Scientist: The site on our target, UPF0102 protein J6I62_03425 from Bacillota, mixes greasy aromatic rings with charged side chains and an exposed strand edge. How does a small protein satisfy all of them at once? We have a 92-residue minibinder to work with.

The target sequence is: MAKKKLGRDGESVAASFLKEKGYIILERNFAYRRGEIDIIAKLGKTLHFVEVKTRKSTLYGTPAMTVTTLKQQKIFNTAAYYLQKNGILNSPCSFDVIELFKFPDGRFAVNHIENAFEG

The starting binder is: SEEEREFIKFLKARFAAIVDAIGYVIARQKALGKEFSEEDKELLKKLGKLIAKIRAKIKGGIYDDEFVSLSYEFFSTADKLFANHFHIIPPN

Predicted complex (target, then binder):
């Protein structure tokens, strides 16, 4: 219950962060078969496929190392479907991680890692 | 009172979460091979002293006005460090 609420709140915060930075949000929770992409956004000509990871408390570690190879494959397949569905042929793509650290007072600390893993 | 116990519990939880976040900042800078600025070095020195004092209060079970004052000074000092290293989004 708390885990789902924390993650859902974090996705909205991440979307707002991207909008503030000039990204256009194209999709949220875009799903295909067994894969899902939390946020699909655009900045300039580049499409950003974003995985959002929210932590209430964190021990030392990097956000990029928490996206498993299996999860990356699901994201790649879902992104490929998105591109085909929308007739997108030649856009640069970036696979990003946004890590959010939630403080008890409701604030978030944001770390956006562009190209966190290869597409 | 029950209200005082809940307030102390809140302060301790917030303290623990912020200590974890400071550790993340330190680990991140080390992994990137970056030196802390002189401002950050002074903030980290102050944070270390505050952590030691707050931990001593907690170990002794002493939740007096000084414990509360130290806690808020710690929170305020930590916020300055975080502003240098994260994009901070307020509540709402």

Colleague: All the structures and binding outcomes here are computed, and none comes from an assay. The binder's first helix lies across the target's F101, F103 and P104, while a short strand near its C-terminus pairs with the target's backbone at F108 and V110. Each trial mutates the parent sequence, meaning the best binder so far, and is compared with it.

Scientist: Does the I89V variant hold on to the target more tightly?

Colleague: Seemingly not; its predicted grip stays similar. The binder's I89 rests against the target's V13 and V110 and makes a backbone hydrogen bond to F108. Valine is also branched and suits a strand, but the variant's pose is too uncertain to say which contacts survive. I89 stays.

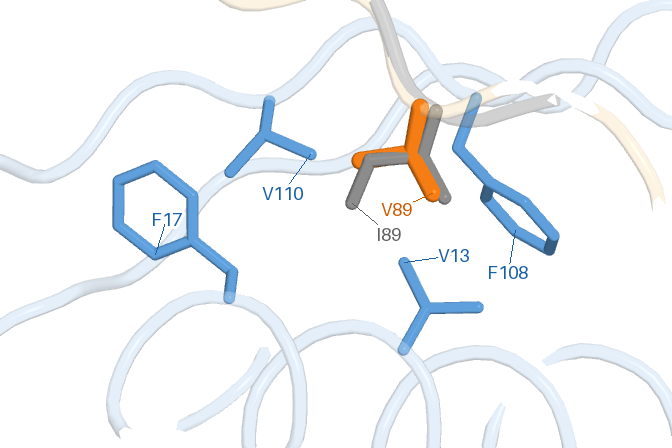
I89V beside the target's V13, F17, F108 and V110, with the old side chain gray, the new one orange and target residues blue. Only one of the repeated predictions is pictured each time, with dashes for its possible hydrogen bonds; the text counts only contacts that most of the models share.

Scientist: How is binding affected by A21L/H87Y?

Colleague: Very positively, in the prediction. In the first helix, leucine offers the target's F101 and F103 more nonpolar surface than alanine did. In the strand, tyrosine keeps histidine's contact with the target's F17 and backbone bond to V110, and adds packing against K21 and V110. The binder's F10 and R28 also pick up the target's P104 and N111, respectively. This trial cannot divide the credit, and both mutations enter the parent sequence.

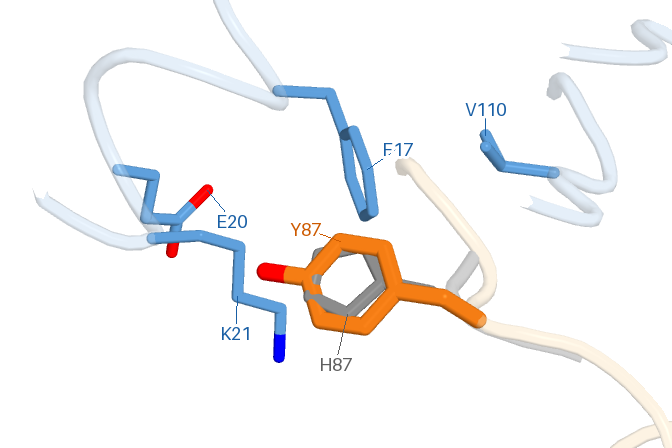
H87Y with the target's F17, E20, K21 and V110.

Scientist: Does F10P/F82W reduce the binder's affinity?

Colleague: Yes, predicted affinity decreases. The binder's F10 lay against the target's P104 and D105, whereas proline makes no lasting contact and may disturb the first helix. In the third helix, tryptophan still meets the target's F103, as phenylalanine did. The binder's P90 gains a backbone bond to the target's R8, but either mutation could outweigh that, and neither is kept.

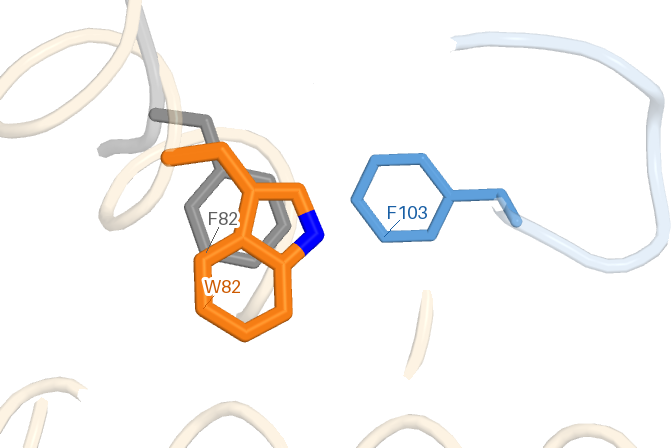
F82W next to the target's F103.

Scientist: Compared with the parent sequence, has R14L/I89P improved binding?

Colleague: No, predicted binding has declined. In the first helix, leucine trades arginine's salt bridge with the target's D105 for packing against F103. Proline at binder position 89 touches the target's F108 and V110, but has no amide hydrogen, and the backbone bond to F108 disappears. The binder's Y87 and P91 lose contacts too. Disrupted strand pairing is a plausible cause, though the mutations are not separated. Both are dropped.

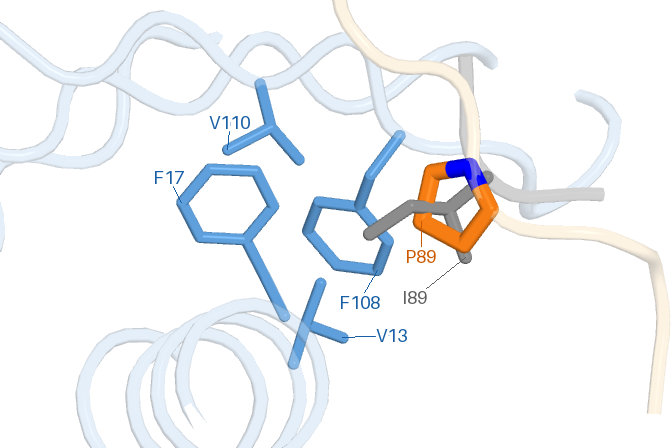
I89P among the target's V13, F17, F108 and V110.

Scientist: Does I18V give the target a stronger partner?

Colleague: No, an equivalent one by prediction. Both side chains reach from the first helix to the target's F103, so this contact apparently tolerates losing a carbon. The parent sequence keeps I18.

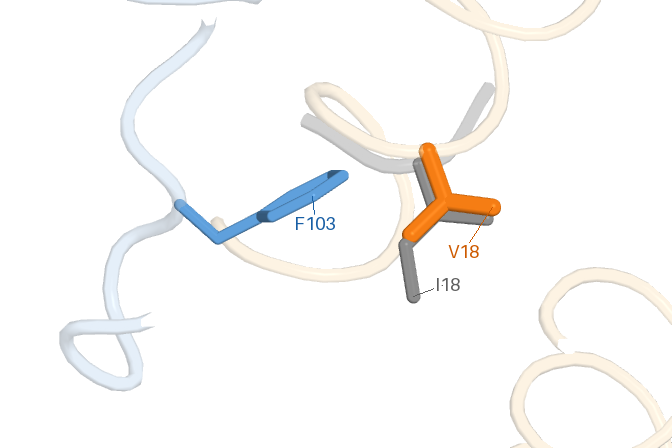
I18V beside the target's F103.

Scientist: Does the F82Q variant grip more tightly?

Colleague: Seemingly not; its predicted grip loosens sharply. The binder's F82 sits against the target's F103, while glutamine only grazes F103 and R107. The binder's A17 now touches that ring, but its R28 loses the bond to the target's N111. A polar amide is probably poor cover for an aromatic surface, and F82 stays.

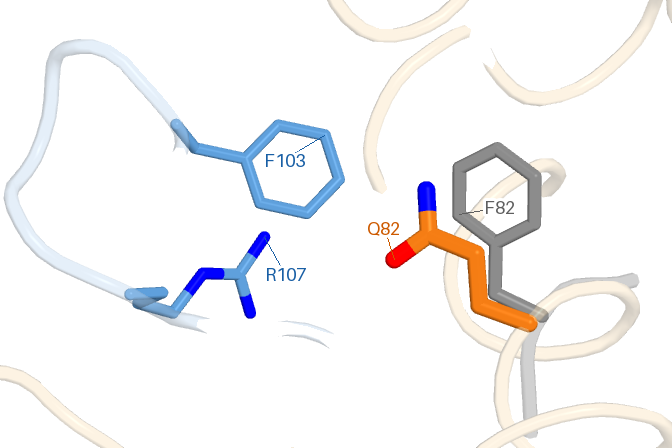
F82Q with the target's F103 and R107.

Scientist: What does Y24L do to binding?

Colleague: The predicted effect is negative. From the first helix, tyrosine hydrogen-bonds to the target's E99 and N111 and leans on F101. Leucine does none of this and merely brushes the target's R55, while the binder's F10 loses the target's P104. A greasy side chain with no ring or polar group seems ill suited to this mixed patch, so we keep Y24.

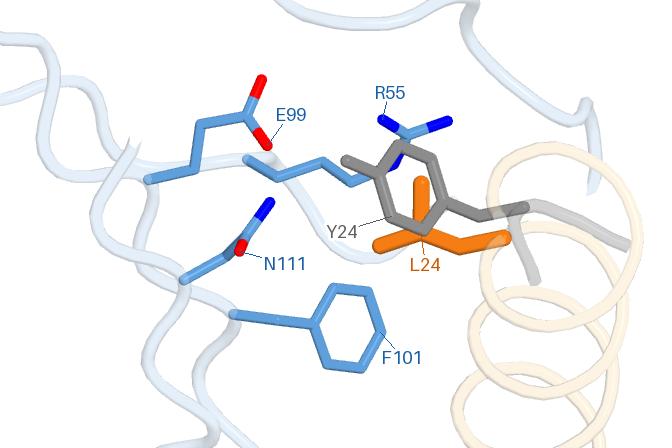
Y24L with the target's R55, E99, F101 and N111.

Scientist: Does I18K lower affinity?

Colleague: Yes, predicted affinity falls steeply. Isoleucine supplied a nonpolar contact with the target's F103. The lysine variant has no reliable pose, so I can only infer that a charge is costly where isoleucine and valine both fit. It is discarded.

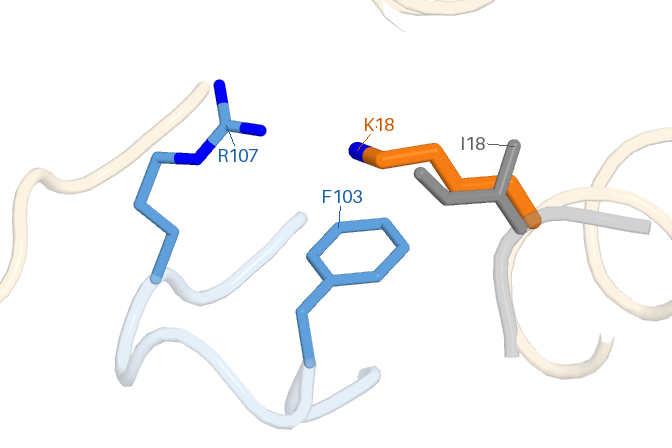
I18K near the target's F103 and R107.

Scientist: Has R14Q improved binding over the parent sequence?

Colleague: Yes, predicted binding has improved greatly. Arginine formed a salt bridge with the target's D105, but also put a positive charge near the target's R107. Glutamine nestles against D105 and hydrogen-bonds to both its side chain and its backbone. It probably helps by removing the repulsion while still engaging that loop. Leucine removed the charge too, but I89P may have masked any benefit. R14Q joins the parent sequence.

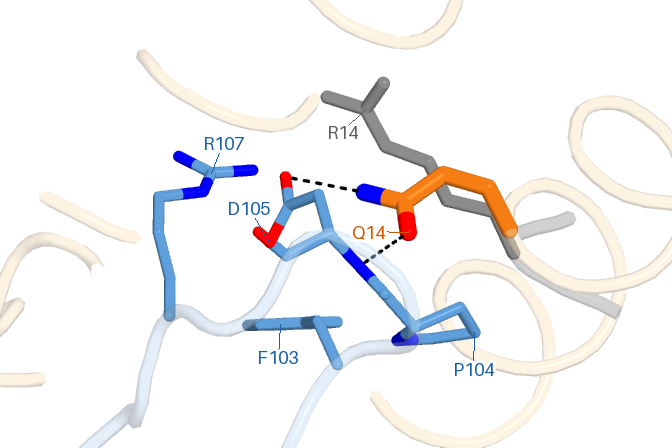
R14Q with the target's F103, P104, D105 and R107.

Scientist: Does G23V make for a stronger partner?

Colleague: No, the model gives an equivalent one. This position is in the first helix, but neither glycine nor valine keeps up any contact with the target. G23 stays.

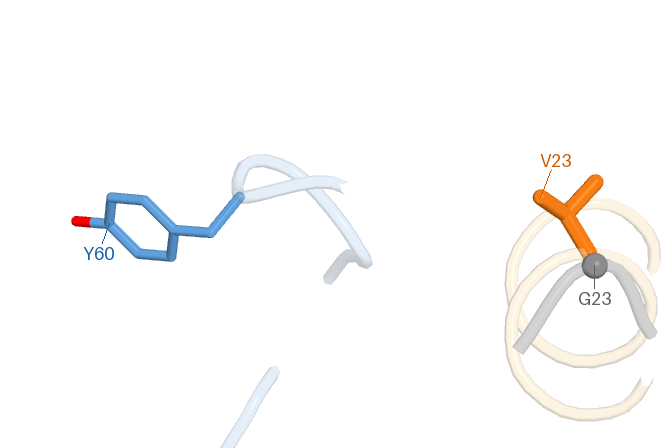
G23V and the target's Y60.

Scientist: Does the D20L/I88A variant hold on more tightly?

Colleague: Seemingly not; its predicted grip is much looser. In the first helix, the binder's D20 touches the target's T58 and hydrogen-bonds to its backbone. Leucine cannot make that bond and meets the target's Y60 instead. In the strand, alanine gives up isoleucine's packing against the target's A109 and only skims F108. The binder's Y24 also loses its bond to the target's N111. Either mutation could be responsible, and neither is retained.

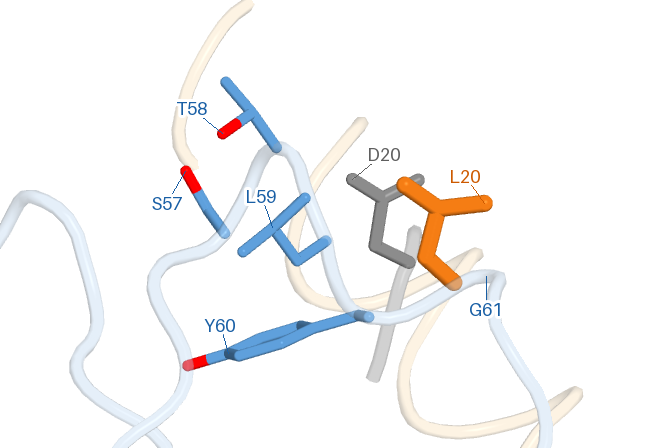
D20L by the target's S57, T58, L59, Y60 and G61.

Scientist: How does L21F affect binding?

Colleague: Negatively, according to the prediction. Like leucine, phenylalanine contacts the target's F101 and F103. It also reaches the target's A109, which the binder's F86 no longer touches. The larger ring may crowd out its own neighbor, so an extra contact need not be a net gain. L21 stays.

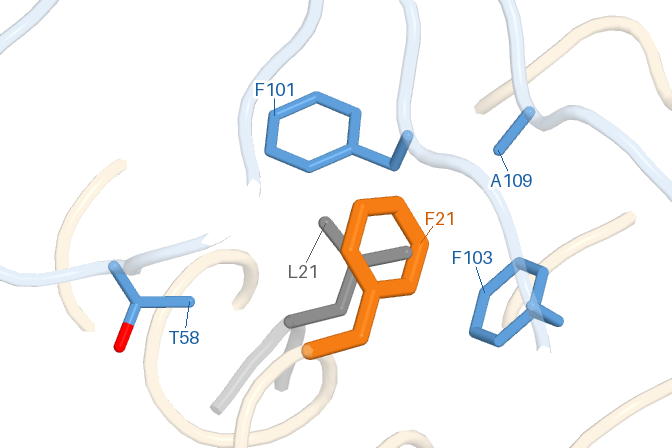
L21F with the target's T58, F101, F103 and A109.

Scientist: Does the reversal Y87H reduce affinity?

Colleague: No, predicted affinity seems steady. Histidine loses tyrosine's contact with the target's K21 and the hydrogen bond it makes to the target's E20 in this parent sequence. It keeps the packing against the target's F17 and the backbone bond to V110, which may be what matters. This suggests A21L supplied most of the earlier joint gain, although Q14 is now present as well. Y87 is retained.

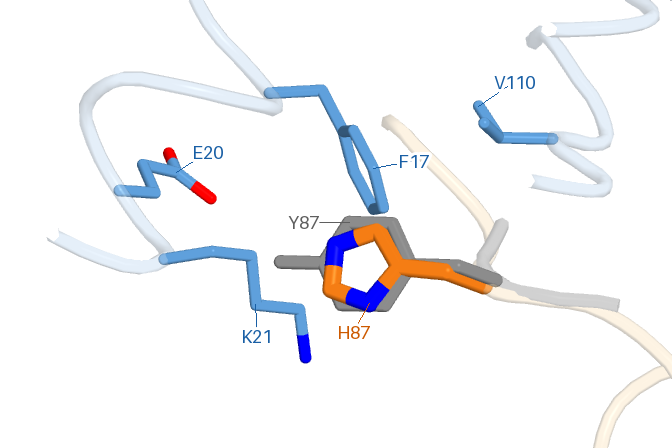
Y87H with the target's F17, E20, K21 and V110.

Scientist: Does K41R improve on the parent sequence?

Colleague: No, predicted binding is on a par. The mutation preserves a positive charge in the second helix, where neither side chain engages the target. K41 stays.

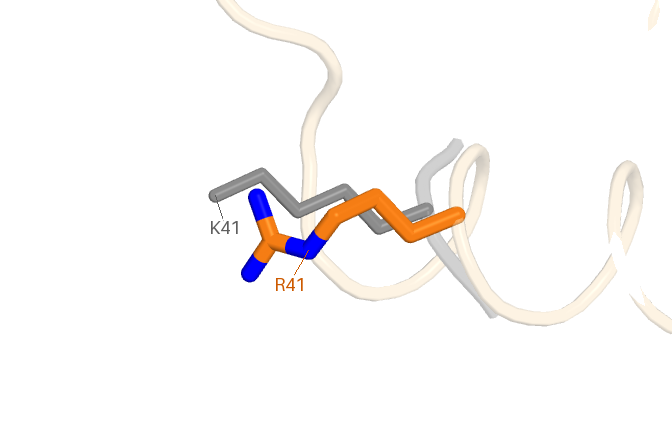
K41R, with no target residue close enough to be drawn.

Scientist: Would I89R give the target a stronger partner?

Colleague: No, a weaker one is predicted. Arginine keeps the backbone bond to the target's F108 and the contact with V110, and adds packing against V13 and a salt bridge to the target's E20. Those contacts do not explain the decline. Perhaps confining a long, charged side chain costs more here than it returns. We keep I89.

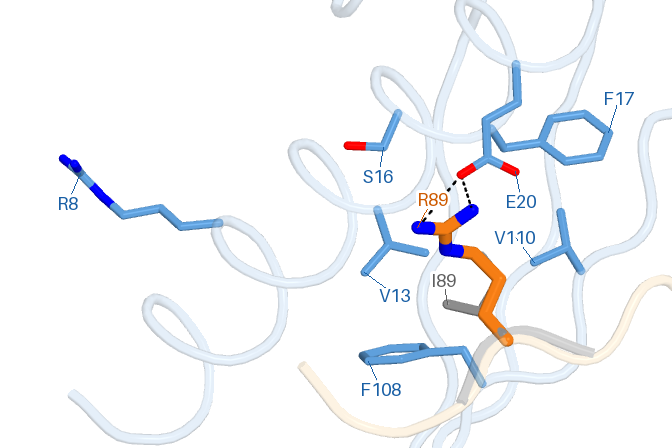
I89R with the target's V13, F17, E20, F108 and V110.

Scientist: Does the Y24H variant have a tighter hold?

Colleague: Seemingly not; its predicted hold stays similar. Histidine still lies against the target's F101 but lacks tyrosine's bonds to E99 and N111, while the binder's R28 forms a salt bridge with the target's E99. Retaining a ring, perhaps helped by that bridge, could explain why histidine is tolerated where leucine is not. Y24 stays.

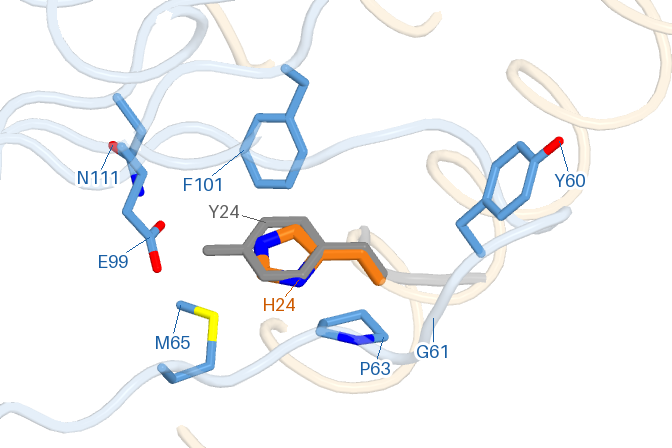
Y24H with the target's Y60, E99, F101 and N111.

Scientist: How is binding affected by F86K?

Colleague: Very negatively, by prediction. From the loop before the binder's strand, F86 nestles among the target's F101, A109, V110 and N111. No dependable pose emerges with lysine, but replacing a broad nonpolar ring with a flexible, charged chain probably removes an anchor. F86 stays.

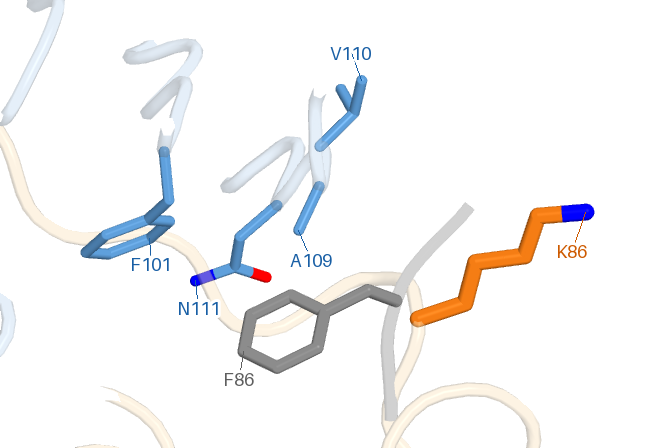
F86K, with the variant laid onto the earlier design's pose, beside the target's F101, A109, V110 and N111.

Scientist: Does Q14M/P91A cost any affinity?

Colleague: No, computed affinity seems steady. Methionine replaces glutamine's hydrogen bonds to the target's D105 with packing against P104 and D105. In the binder's tail, alanine keeps proline's contact with the target's G106 but loses R107, and the binder's Y24 gains packing against the target's E99. Effects could be cancelling, but this hints that shedding arginine's charge matters more than making glutamine's bonds. The parent sequence is unchanged.

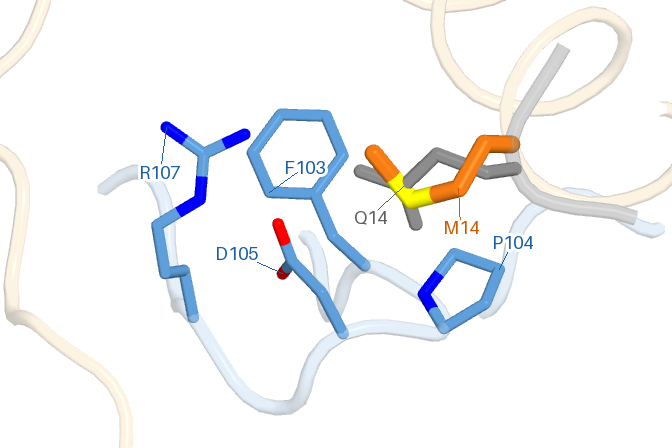
Q14M with the target's F103, P104, D105 and R107.

Scientist: Has L21S/Y24L improved binding relative to the parent sequence?

Colleague: No, predicted binding has declined sharply, and the pose shifts. Serine keeps the target's F103 but loses F101, and bonds to the backbone of D105. Leucine at binder position 24 touches the target's F101, F103 and P104, without tyrosine's hydrogen bonds. The binder's strand gains contacts, but its F10 and A13 leave the target's P104 loop. Y24L is already unfavorable alone, and losing the bulk of the binder's L21 probably compounds that. Neither is kept.

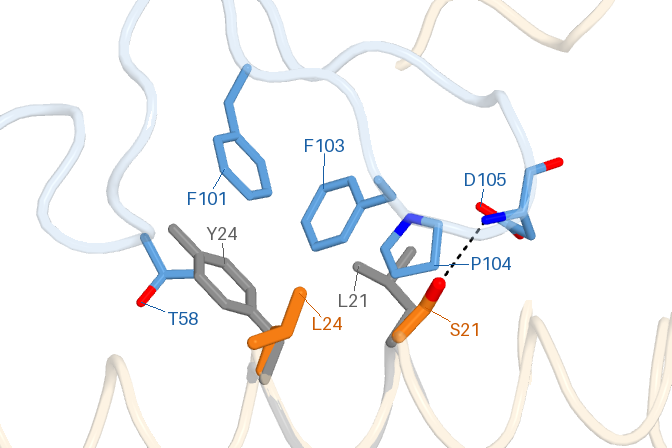
Y24L and L21S, with the old binder laid onto the new pose, near the target's T58, F101, F103, P104 and D105.

Scientist: Which design comes out best overall?

Colleague: The one carrying R14Q/A21L/H87Y. It is predicted to bind far better than the starting design, and its interface is modelled with confidence.

Its sequence is: SEEEREFIKFLKAQFAAIVDLIGYVIARQKALGKEFSEEDKELLKKLGKLIAKIRAKIKGGIYDDEFVSLSYEFFSTADKLFANHFYIIPPN

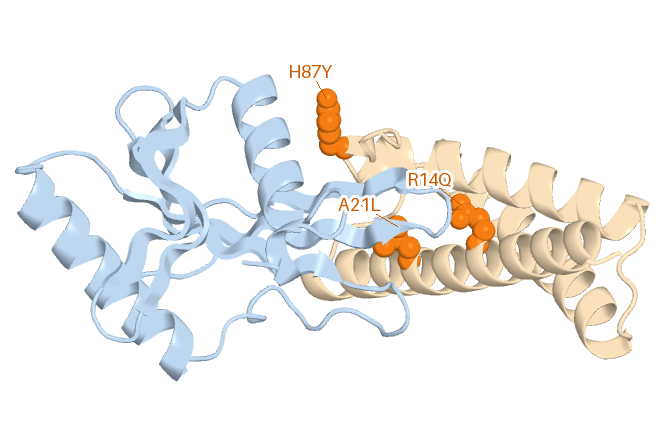
The whole final complex, with the target pale blue, the binder pale orange and the side chains that differ from the start as orange spheres.

Scientist: So what does this target want from a binder?

Colleague: The predictions favor well-fitted nonpolar cover for the target's F101, F103 and A109. On the binder, that means isoleucine or valine at 18, leucine rather than the bulkier phenylalanine at 21, and phenylalanine at 82 and 86. They favor a strand paired with the target's F108 and V110, with tyrosine or histidine at binder position 87 and a branched nonpolar residue at 89. Around that core, binder position 24 suits a ring with polar character, and 14 suits a neutral residue such as glutamine beside the target's D105 and R107. The binder's F10, D20 and I88 are sensible to retain, though none is tested alone.

The substitutions at binder positions 23 and 41, which make no steady contact, offer no predicted gain. What the predictions disfavor is proline in the contacting helix or strand, and charged or polar replacements for the nonpolar anchors, even when they bring a new salt bridge.